# Reading the interface of a minibinder for Listeria Antigen B

Our target is Antigen B, from Listeria.

Target sequence: MKSLSFMRVLEAVRTMLQEKGGLDISIVMRDQVEMPTTMIEMIDQEEEESQTAWKEKYRFAIHHYTNETDLAGVEKIDTLIQTGFTLPEGYKLIAVRHYGKQNLVKENTLIHAKTSFEVSICRELKVKI

Starting binder sequence: NEIINKIGFTIRQIIIIIKQIVALIENIEDEEDEEDIERYIELLGEQMEALIKLLEQLIKELQ

The two are predicted to dock like this:
Amino acid sequence: MKSLSFMRVLEAVRTMLQEKGGLDISIVMRDQVEMPTTMIEMIDQEEEESQTAWKEKYRFAIHHYTNETDLAGVEKIDTLIQTGFTLPEGYKLIAVRHYGKQNLVKENTLIHAKTSFEVSICRELKVKI
Amino acid sequence: NEIINKIGFTIRQIIIIIKQIVALIENIEDEEDEEDIERYIELLGEQMEALIKLLEQLIKELQ
């Protein structure tokens, strides 16, 4: 049984944000996007072996760009990701945590917020009985 | 001013997209599932196109 690909993890996050939050999230940065724009950055993946489980950690960042001073959209995304998301059969989401510090940069009217996450996923064993 | 901020934004986006391209290539190298490889290559193509457009935008902004 193989680890879940990073792209499929990010697609699961994007799907959850669309379905639960009505948010249009891009994993491709477009040069002509209406503000606000939200994008997912793939950071890295780490495999943890233990005597009892095979576990993968996936680290990604949510970039939010807006010219509005109200950051309710950033808080909504953070809250929704913390509720978890659906994975393909055979995989289980076991933890969602912030990774590092949230960064906020303001340049004139442009606000750029970056929130990083670490999700832990393990492989489920089929029970035949 | 507005022009300097716009150039700064474009450069930061270019950097992020380059990091994404590197990450996608590393994931392709590690992937064994042909369907997932095809999905990664499709996303890589989209990121390469976005990079080219941002580079063109940067050139226009520097003029």

Every structure and every effect on binding that we discuss is computed, and none has been measured.

## 1. K53M

We begin on the binder's second helix, where K53 rests against target D31, and replace it with methionine. Relative to the starting design, our parent for now, K53M leaves the predicted association about the same.

The methionine finds no lasting partner, which suggests that the lysine's contact contributes little. We keep the parent.

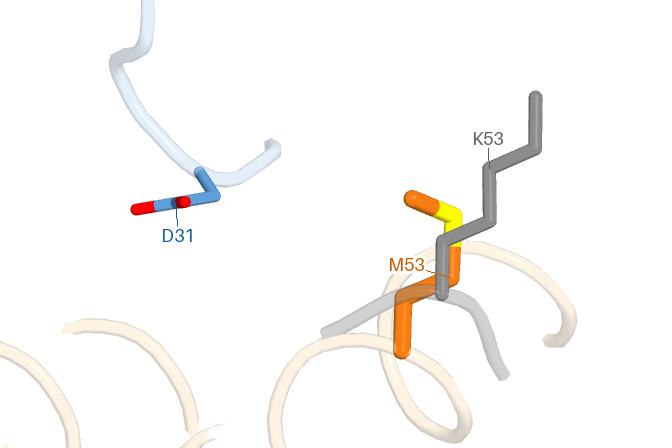
K53M beside target D31, with the old side chain in gray, the new one in orange and target residues in blue. In every panel, a dashed line is a polar contact in that particular model; the text follows the consensus of the predictions, so the two can differ.

## 2. N5A, F9Q, Q13R and I16V

Now come four replacements along the first helix. N5 grazes target E107 and N108, and F9 lies against target M35, Y65 and L110. Q13 touches target M29 and hydrogen-bonds to Y65, while I16 meets target M39 and H63. With all four, predicted binding goes up.

A5 settles against target E107 and N108, while Q9 keeps only L110. R13 lies along target M29 and Y65 and hydrogen-bonds to the Q32 backbone, and V16 adds target M29 to its contacts. Trimming bulk may let the helix sit closer, but we cannot credit any single replacement. This becomes the parent.

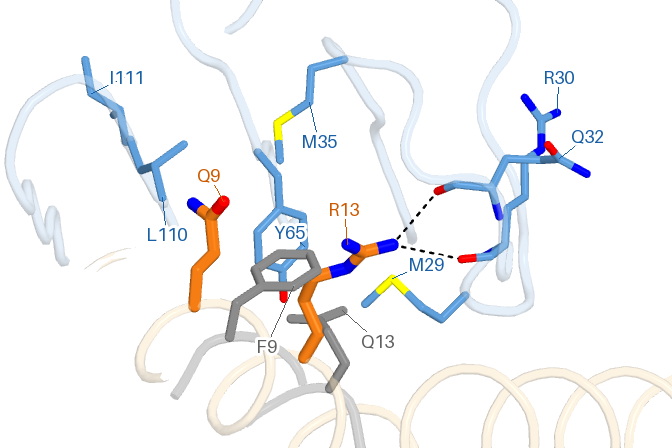
Q13R and F9Q among target M29, Q32, M35, Y65 and L110.

## 3. K6E

Binder K6 only brushes target L110, and K6E reverses its charge. The modeled grip on the target stays much as it was.

The glutamate brushes the same leucine. With no charged partner in contact, this position seems indifferent to the reversal. The parent stays.

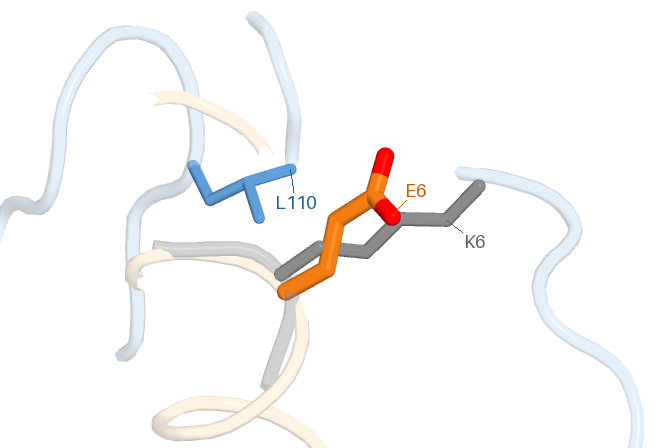
K6E near target L110.

## 4. L43H

On the second helix, L43 nestles against target M7 and V28. Here it becomes histidine. In the prediction, L43H seems to strongly disfavor complex formation.

The histidine loses both contacts and only skims target I27, and binder Q20 loses its hydrogen bond to the I27 backbone. A flat, polar ring is probably a poor match for this greasy patch. We keep leucine.

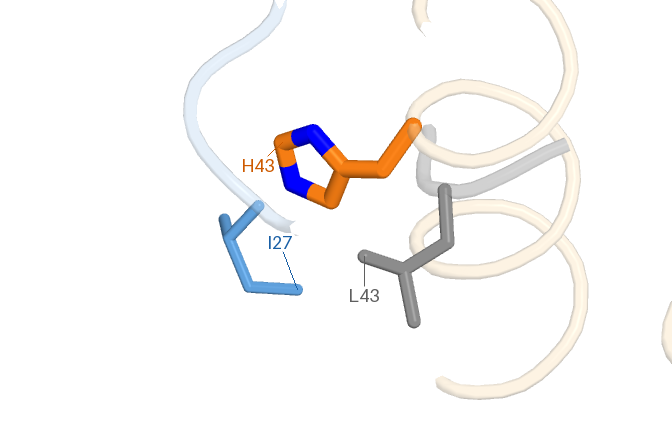
L43H near target I27, with the old binder laid onto the new pose.

## 5. Y40F

Binder Y40 sits against target S5 and M7 and hydrogen-bonds to the backbone of F6 and M7. Y40F removes just its hydroxyl. The modeled complex suggests that this tightens binding.

Those hydrogen bonds go, but the ring now lies among target F6, M7 and M42, and binder E31 gains a hydrogen bond to target S5. Nonpolar packing apparently repays more than the hydroxyl provided. We carry F40 forward in the new parent.

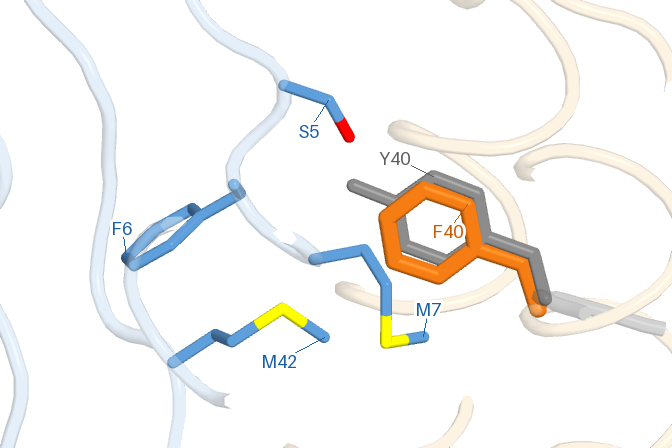
Y40F with target S5, F6, M7 and M42.

## 6. A23I

Back on the first helix, A23 touches target M42. We replace it with the larger, branched isoleucine. Relative to the parent, A23I weakens the predicted association.

The isoleucine reaches target I43 as well as M42, but look along the helix: binder V16 loses target M39 and H63. The added bulk may pry the helix out of position, so alanine stays.

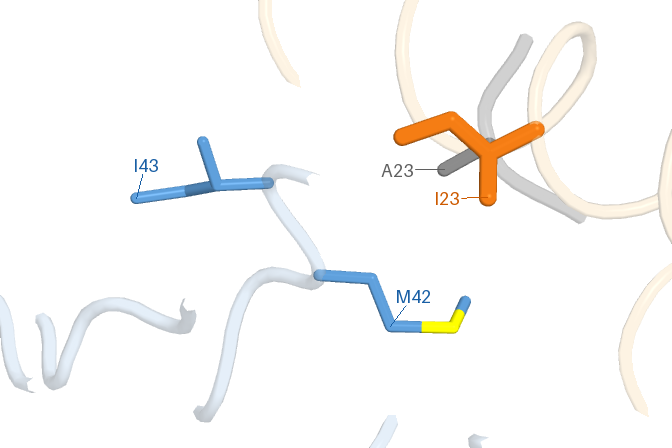
A23I against target M42 and I43.

## 7. E35R

E35, on the binder's second helix, makes only glancing contact with target R8. With E35R, predicted binding goes down sharply.

The arginine has no stable partner, the binder shifts its pose, and binder V16 and I17 both lose target M29. A positive charge near target R8 may be repelled, so even a lightly touching residue can matter. We keep the parent.

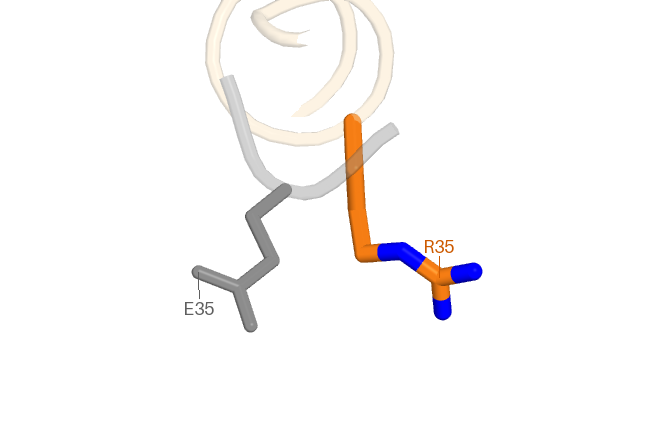
E35R, with the old binder laid onto the new pose and no target residue near enough to draw.

## 8. E2D, V16A, L24Y and E46M

Binder E2 and E46 just graze target N108 and V28, respectively. V16 sits among target M29, M39 and H63, and L24 leans on target M42. With these four replaced, the predicted grip loosens greatly.

The model cannot place this binder reliably, so we have no new contacts to read. Lost packing at binder position 16 or crowding at 24 could contribute, but we cannot separate them. The parent stands.

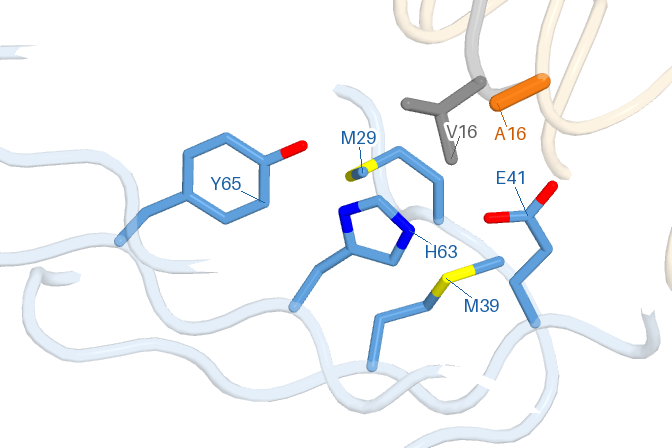
V16A, laid onto the parent's pose, with target M29, M39, E41, H63 and Y65.

## 9. R13H, E32I, R39N and A50V

In the parent, R13 touches target Y65 and hydrogen-bonds to the D31 backbone. R39 lies on target M7 and forms a salt bridge with E11. Binder E32 skims target K2, and A50 skims target M29 through D31. Together, the replacements seem to strongly disfavor the predicted complex.

H13 now meets target M29, E41 and M42, hydrogen-bonding to the M42 backbone. N39 keeps target M7 without the salt bridge, V50 touches target R30, and I32 has no regular partner. Losing both arginines is a plausible cost, though neither is isolated. We keep the parent.

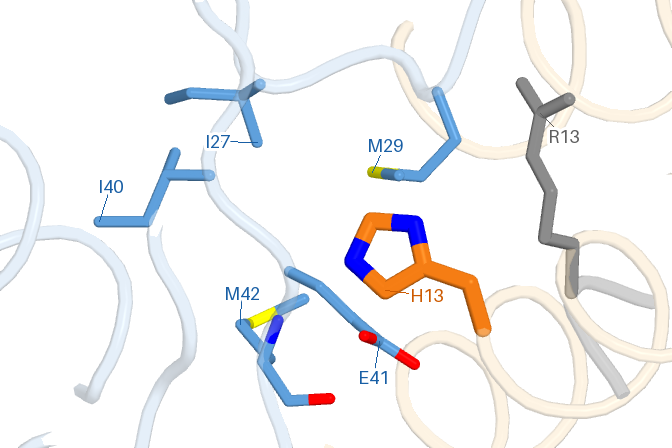
R13H near target M29, E41 and M42, with the old binder laid onto the new pose.

## 10. I17T

I17, on the binder's first helix, presses on target M29. Threonine keeps its branching but is smaller and more polar. The modeled complex suggests that I17T tightens binding.

The threonine hardly reaches target M29, so its own contact doesn't explain the gain. Elsewhere, binder Q9 gains target Y65, R12 gains target H112, and E46 gains target V28. Perhaps the smaller residue lets the helices settle differently. This is our new parent.

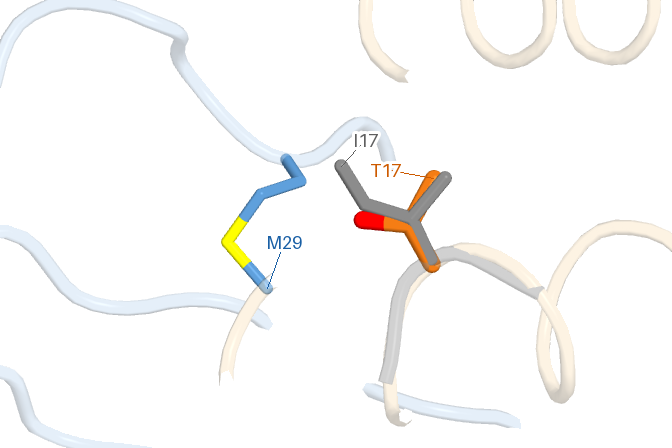
I17T beside target M29.

## 11. K6L, V16M, Q20W and F40L

Binder K6 brushes target L110, V16 contacts target M29, M39 and H63, and F40 contacts target F6, M7 and M42. Q20 touches target M39 and hydrogen-bonds to the backbone of I27, I40 and M42. Relative to the parent, these replacements greatly weaken the predicted association.

No trustworthy pose emerges. Tryptophan cannot reproduce the hydrogen bonding of glutamine's amide, which makes Q20W a suspect, but two packing positions change with it. None of these is kept.

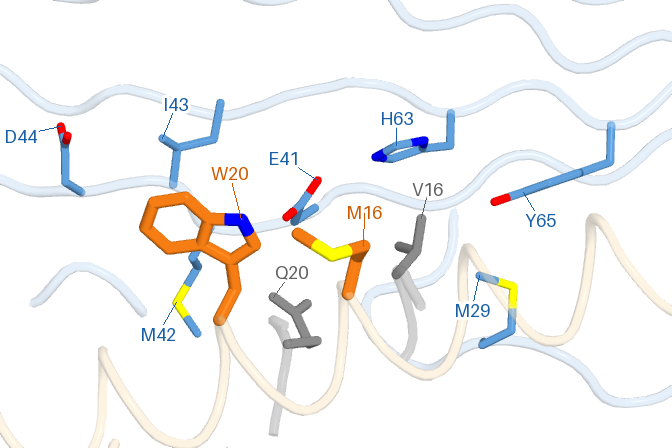
Q20W and V16M, laid onto the parent's pose, near target M29, E41, M42, H63 and Y65.

## 12. V16H

Here V16, seated among target M29, M39 and H63, changes on its own to histidine. Predicted binding drops steeply.

Notice that the histidine keeps those partners, adds target E41 and hydrogen-bonds to Y65. Meanwhile, binder Q20 loses target M39 and F40 loses target M42. The polar ring probably fits this partly nonpolar site at its neighbors' expense. Valine stays.

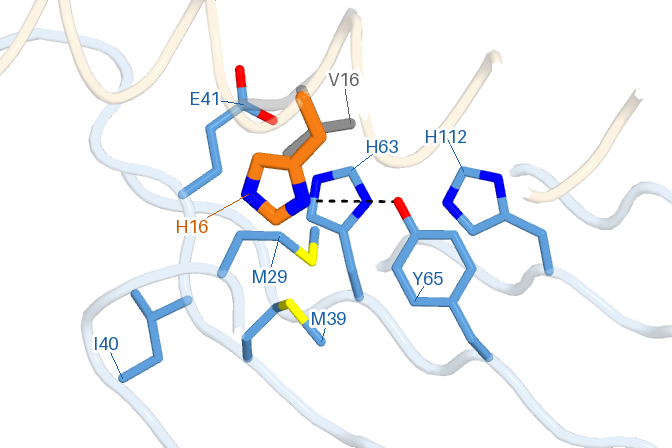
V16H among target M29, M39, E41, H63 and Y65.

## 13. R13Y

Binder R13 lies along target M29 and Y65 and, in this parent, hydrogen-bonds to the R30 backbone. We replace it with tyrosine, and the modeled grip loosens.

The ring keeps both packing partners but not the hydrogen bond, and binder Q9 and V16 lose target Y65 and M29, respectively. Arginine may suit this spot because its long, flexible chain can pack and still reach the backbone. We keep it.

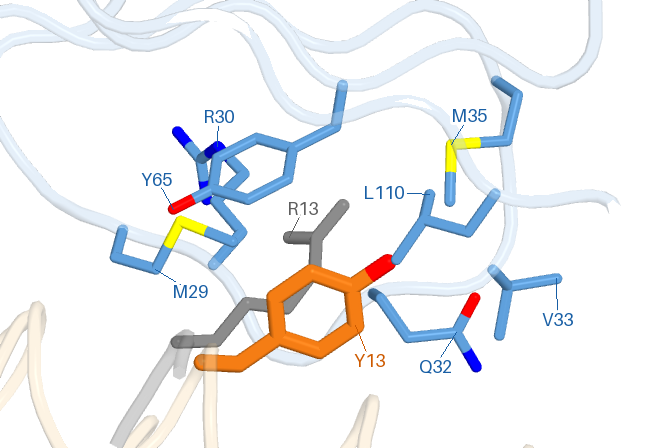
R13Y with target M29, R30 and Y65.

## 14. V16A, E35G, E46Q and L54M

Binder V16 again starts among target M29, M39 and H63. On the second helix, E46 rests on target V28, while E35 and L54 graze target R8 and M29, respectively. This combination seems to strongly disfavor complex formation in the model.

A16 only skims target M29 and E41, and G35 has no lasting contact. Q46 keeps target V28, and M54 reaches target R30 and D31. An underfilled site and a helix-destabilizing glycine are both plausible culprits. The parent remains.

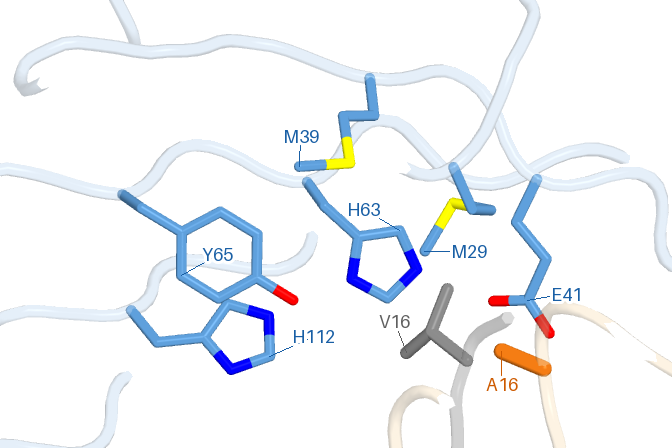
V16A near target M29, M39, E41 and H63.

## 15. Q9F, N27K, E46A and Q47H

Binder Q9 touches target Y65 and L110, and N27 lightly meets target F6, M42 and Q45. E46 and Q47 both rest on target V28, with Q47 hydrogen-bonded to the M29 backbone. The modeled complex suggests that these replacements loosen binding considerably.

F9 spreads over target V105, E107 and L110 through H112. K27 settles on target F6 and M42 and hydrogen-bonds to Q45. A46 and H47 keep target V28, and H47 bonds to the I27 backbone. Yet binder Q20 loses that same backbone partner, and both it and V16 lose target M39. Gains at the edges may disturb the center. We keep the parent.

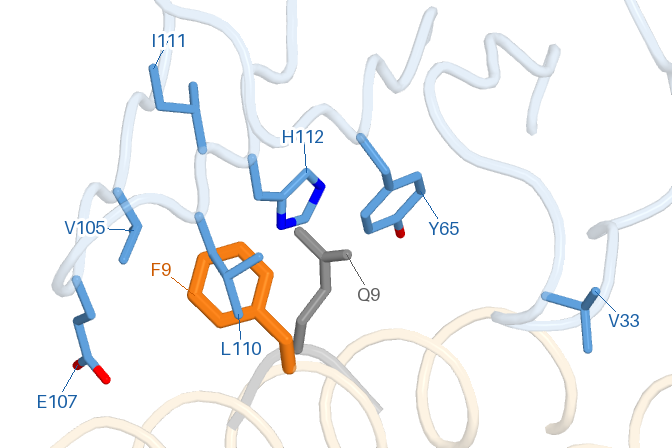
Q9F among target Y65, V105, E107, L110, I111 and H112.

## 16. A50W

A50, on the binder's second helix, is barely within reach of target V28 and M29. Relative to the parent, A50W greatly weakens the predicted association.

The tryptophan covers target V28, R30 and D31, but binder A5, Q9 and R12 lose target E107, Y65 and V105, respectively. The large ring may act as a wedge, tilting the first helix away. Alanine stays.

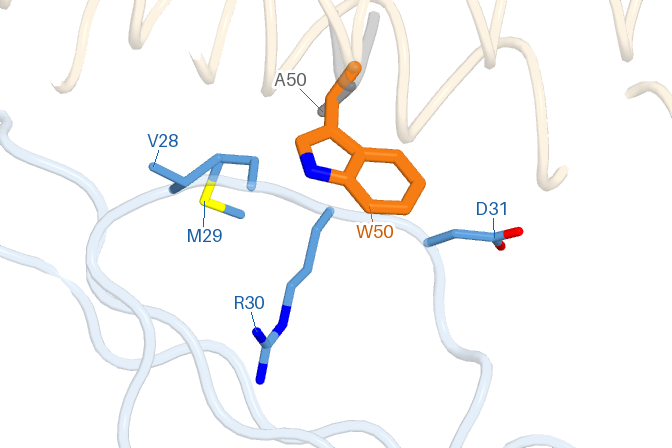
A50W beside target V28, M29, R30 and D31.

## 17. V16Y

We return to binder V16 and its target partners M29, M39 and H63, this time with tyrosine. Predicted binding goes down sharply.

The tyrosine adds target E41 and H112 but loses M39, and binder A5, Q9 and R12 each lose a contact. As with histidine, a ring seems too bulky here. We keep valine.

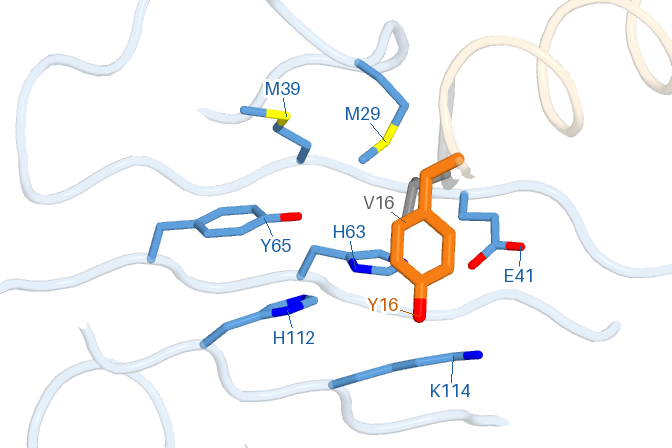
V16Y among target M29, M39, E41, H63 and H112.

## 18. A5G, R13M, E46I and Q47R

Binder A5 touches target E107, R13 touches target M29 and Y65, and E46 and Q47 touch target V28. R13 and Q47 also hydrogen-bond to the target backbone at R30 and M29, respectively. With these four replaced, the predicted grip is much looser.

The model finds no dependable placement. Methionine lacks arginine's hydrogen-bond donors and glycine can weaken a helix, but the cause remains unresolved. The parent is retained.

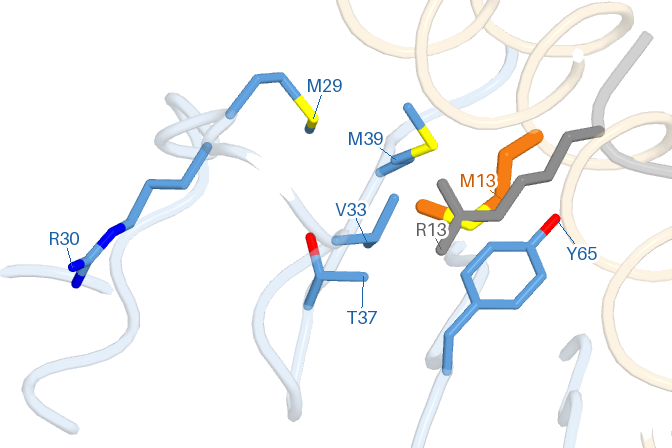
R13M near target M29, R30, M39 and Y65.

## What this target wants

The best binder is design 10, carrying N5A, F9Q, Q13R, I16V, I17T and Y40F. It is predicted to bind far better than the starting design, with a confidently modeled interface.

Final sequence: NEIIAKIGQTIRRIIVTIKQIVALIENIEDEEDEEDIERFIELLGEQMEALIKLLEQLIKELQ

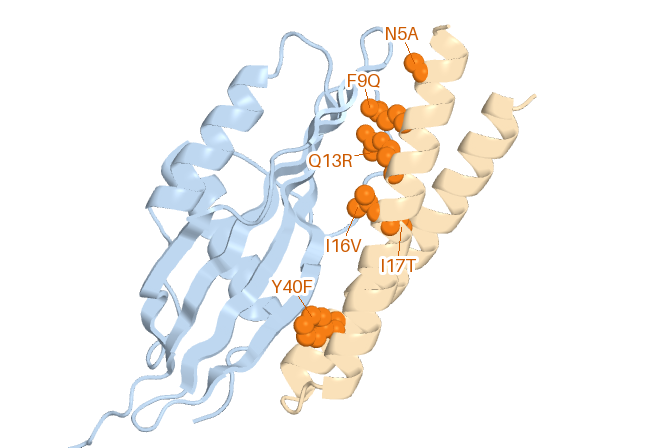
The final complex, with the target in pale blue, the binder in pale orange and side chains that differ from the start as orange spheres.

On the binder's first helix, the predictions favor compact residues: valine at 16 against target M29, M39 and H63, threonine at 17, and alanine at 23 against target M42. Arginine at 13 both packs and reaches the target backbone. Binder Q20 bonds to the target backbone and R12 pairs with target E107, though neither is tested alone.

On the second helix, they favor nonpolar side chains, F40 and L43, over the patch formed by target F6, M7, I27 and M42. Binder D33, D36 and R39 complement target K2, R8 and E11, while binder positions 6 and 53 tolerate the replacements tried.

The predictions argue against rings at binder position 16, added bulk at 23 or 50, histidine at 43 and arginine at 35. Above all, they favor side chains that let both helices stay seated, since a residue that gains contacts for itself often costs its neighbors theirs.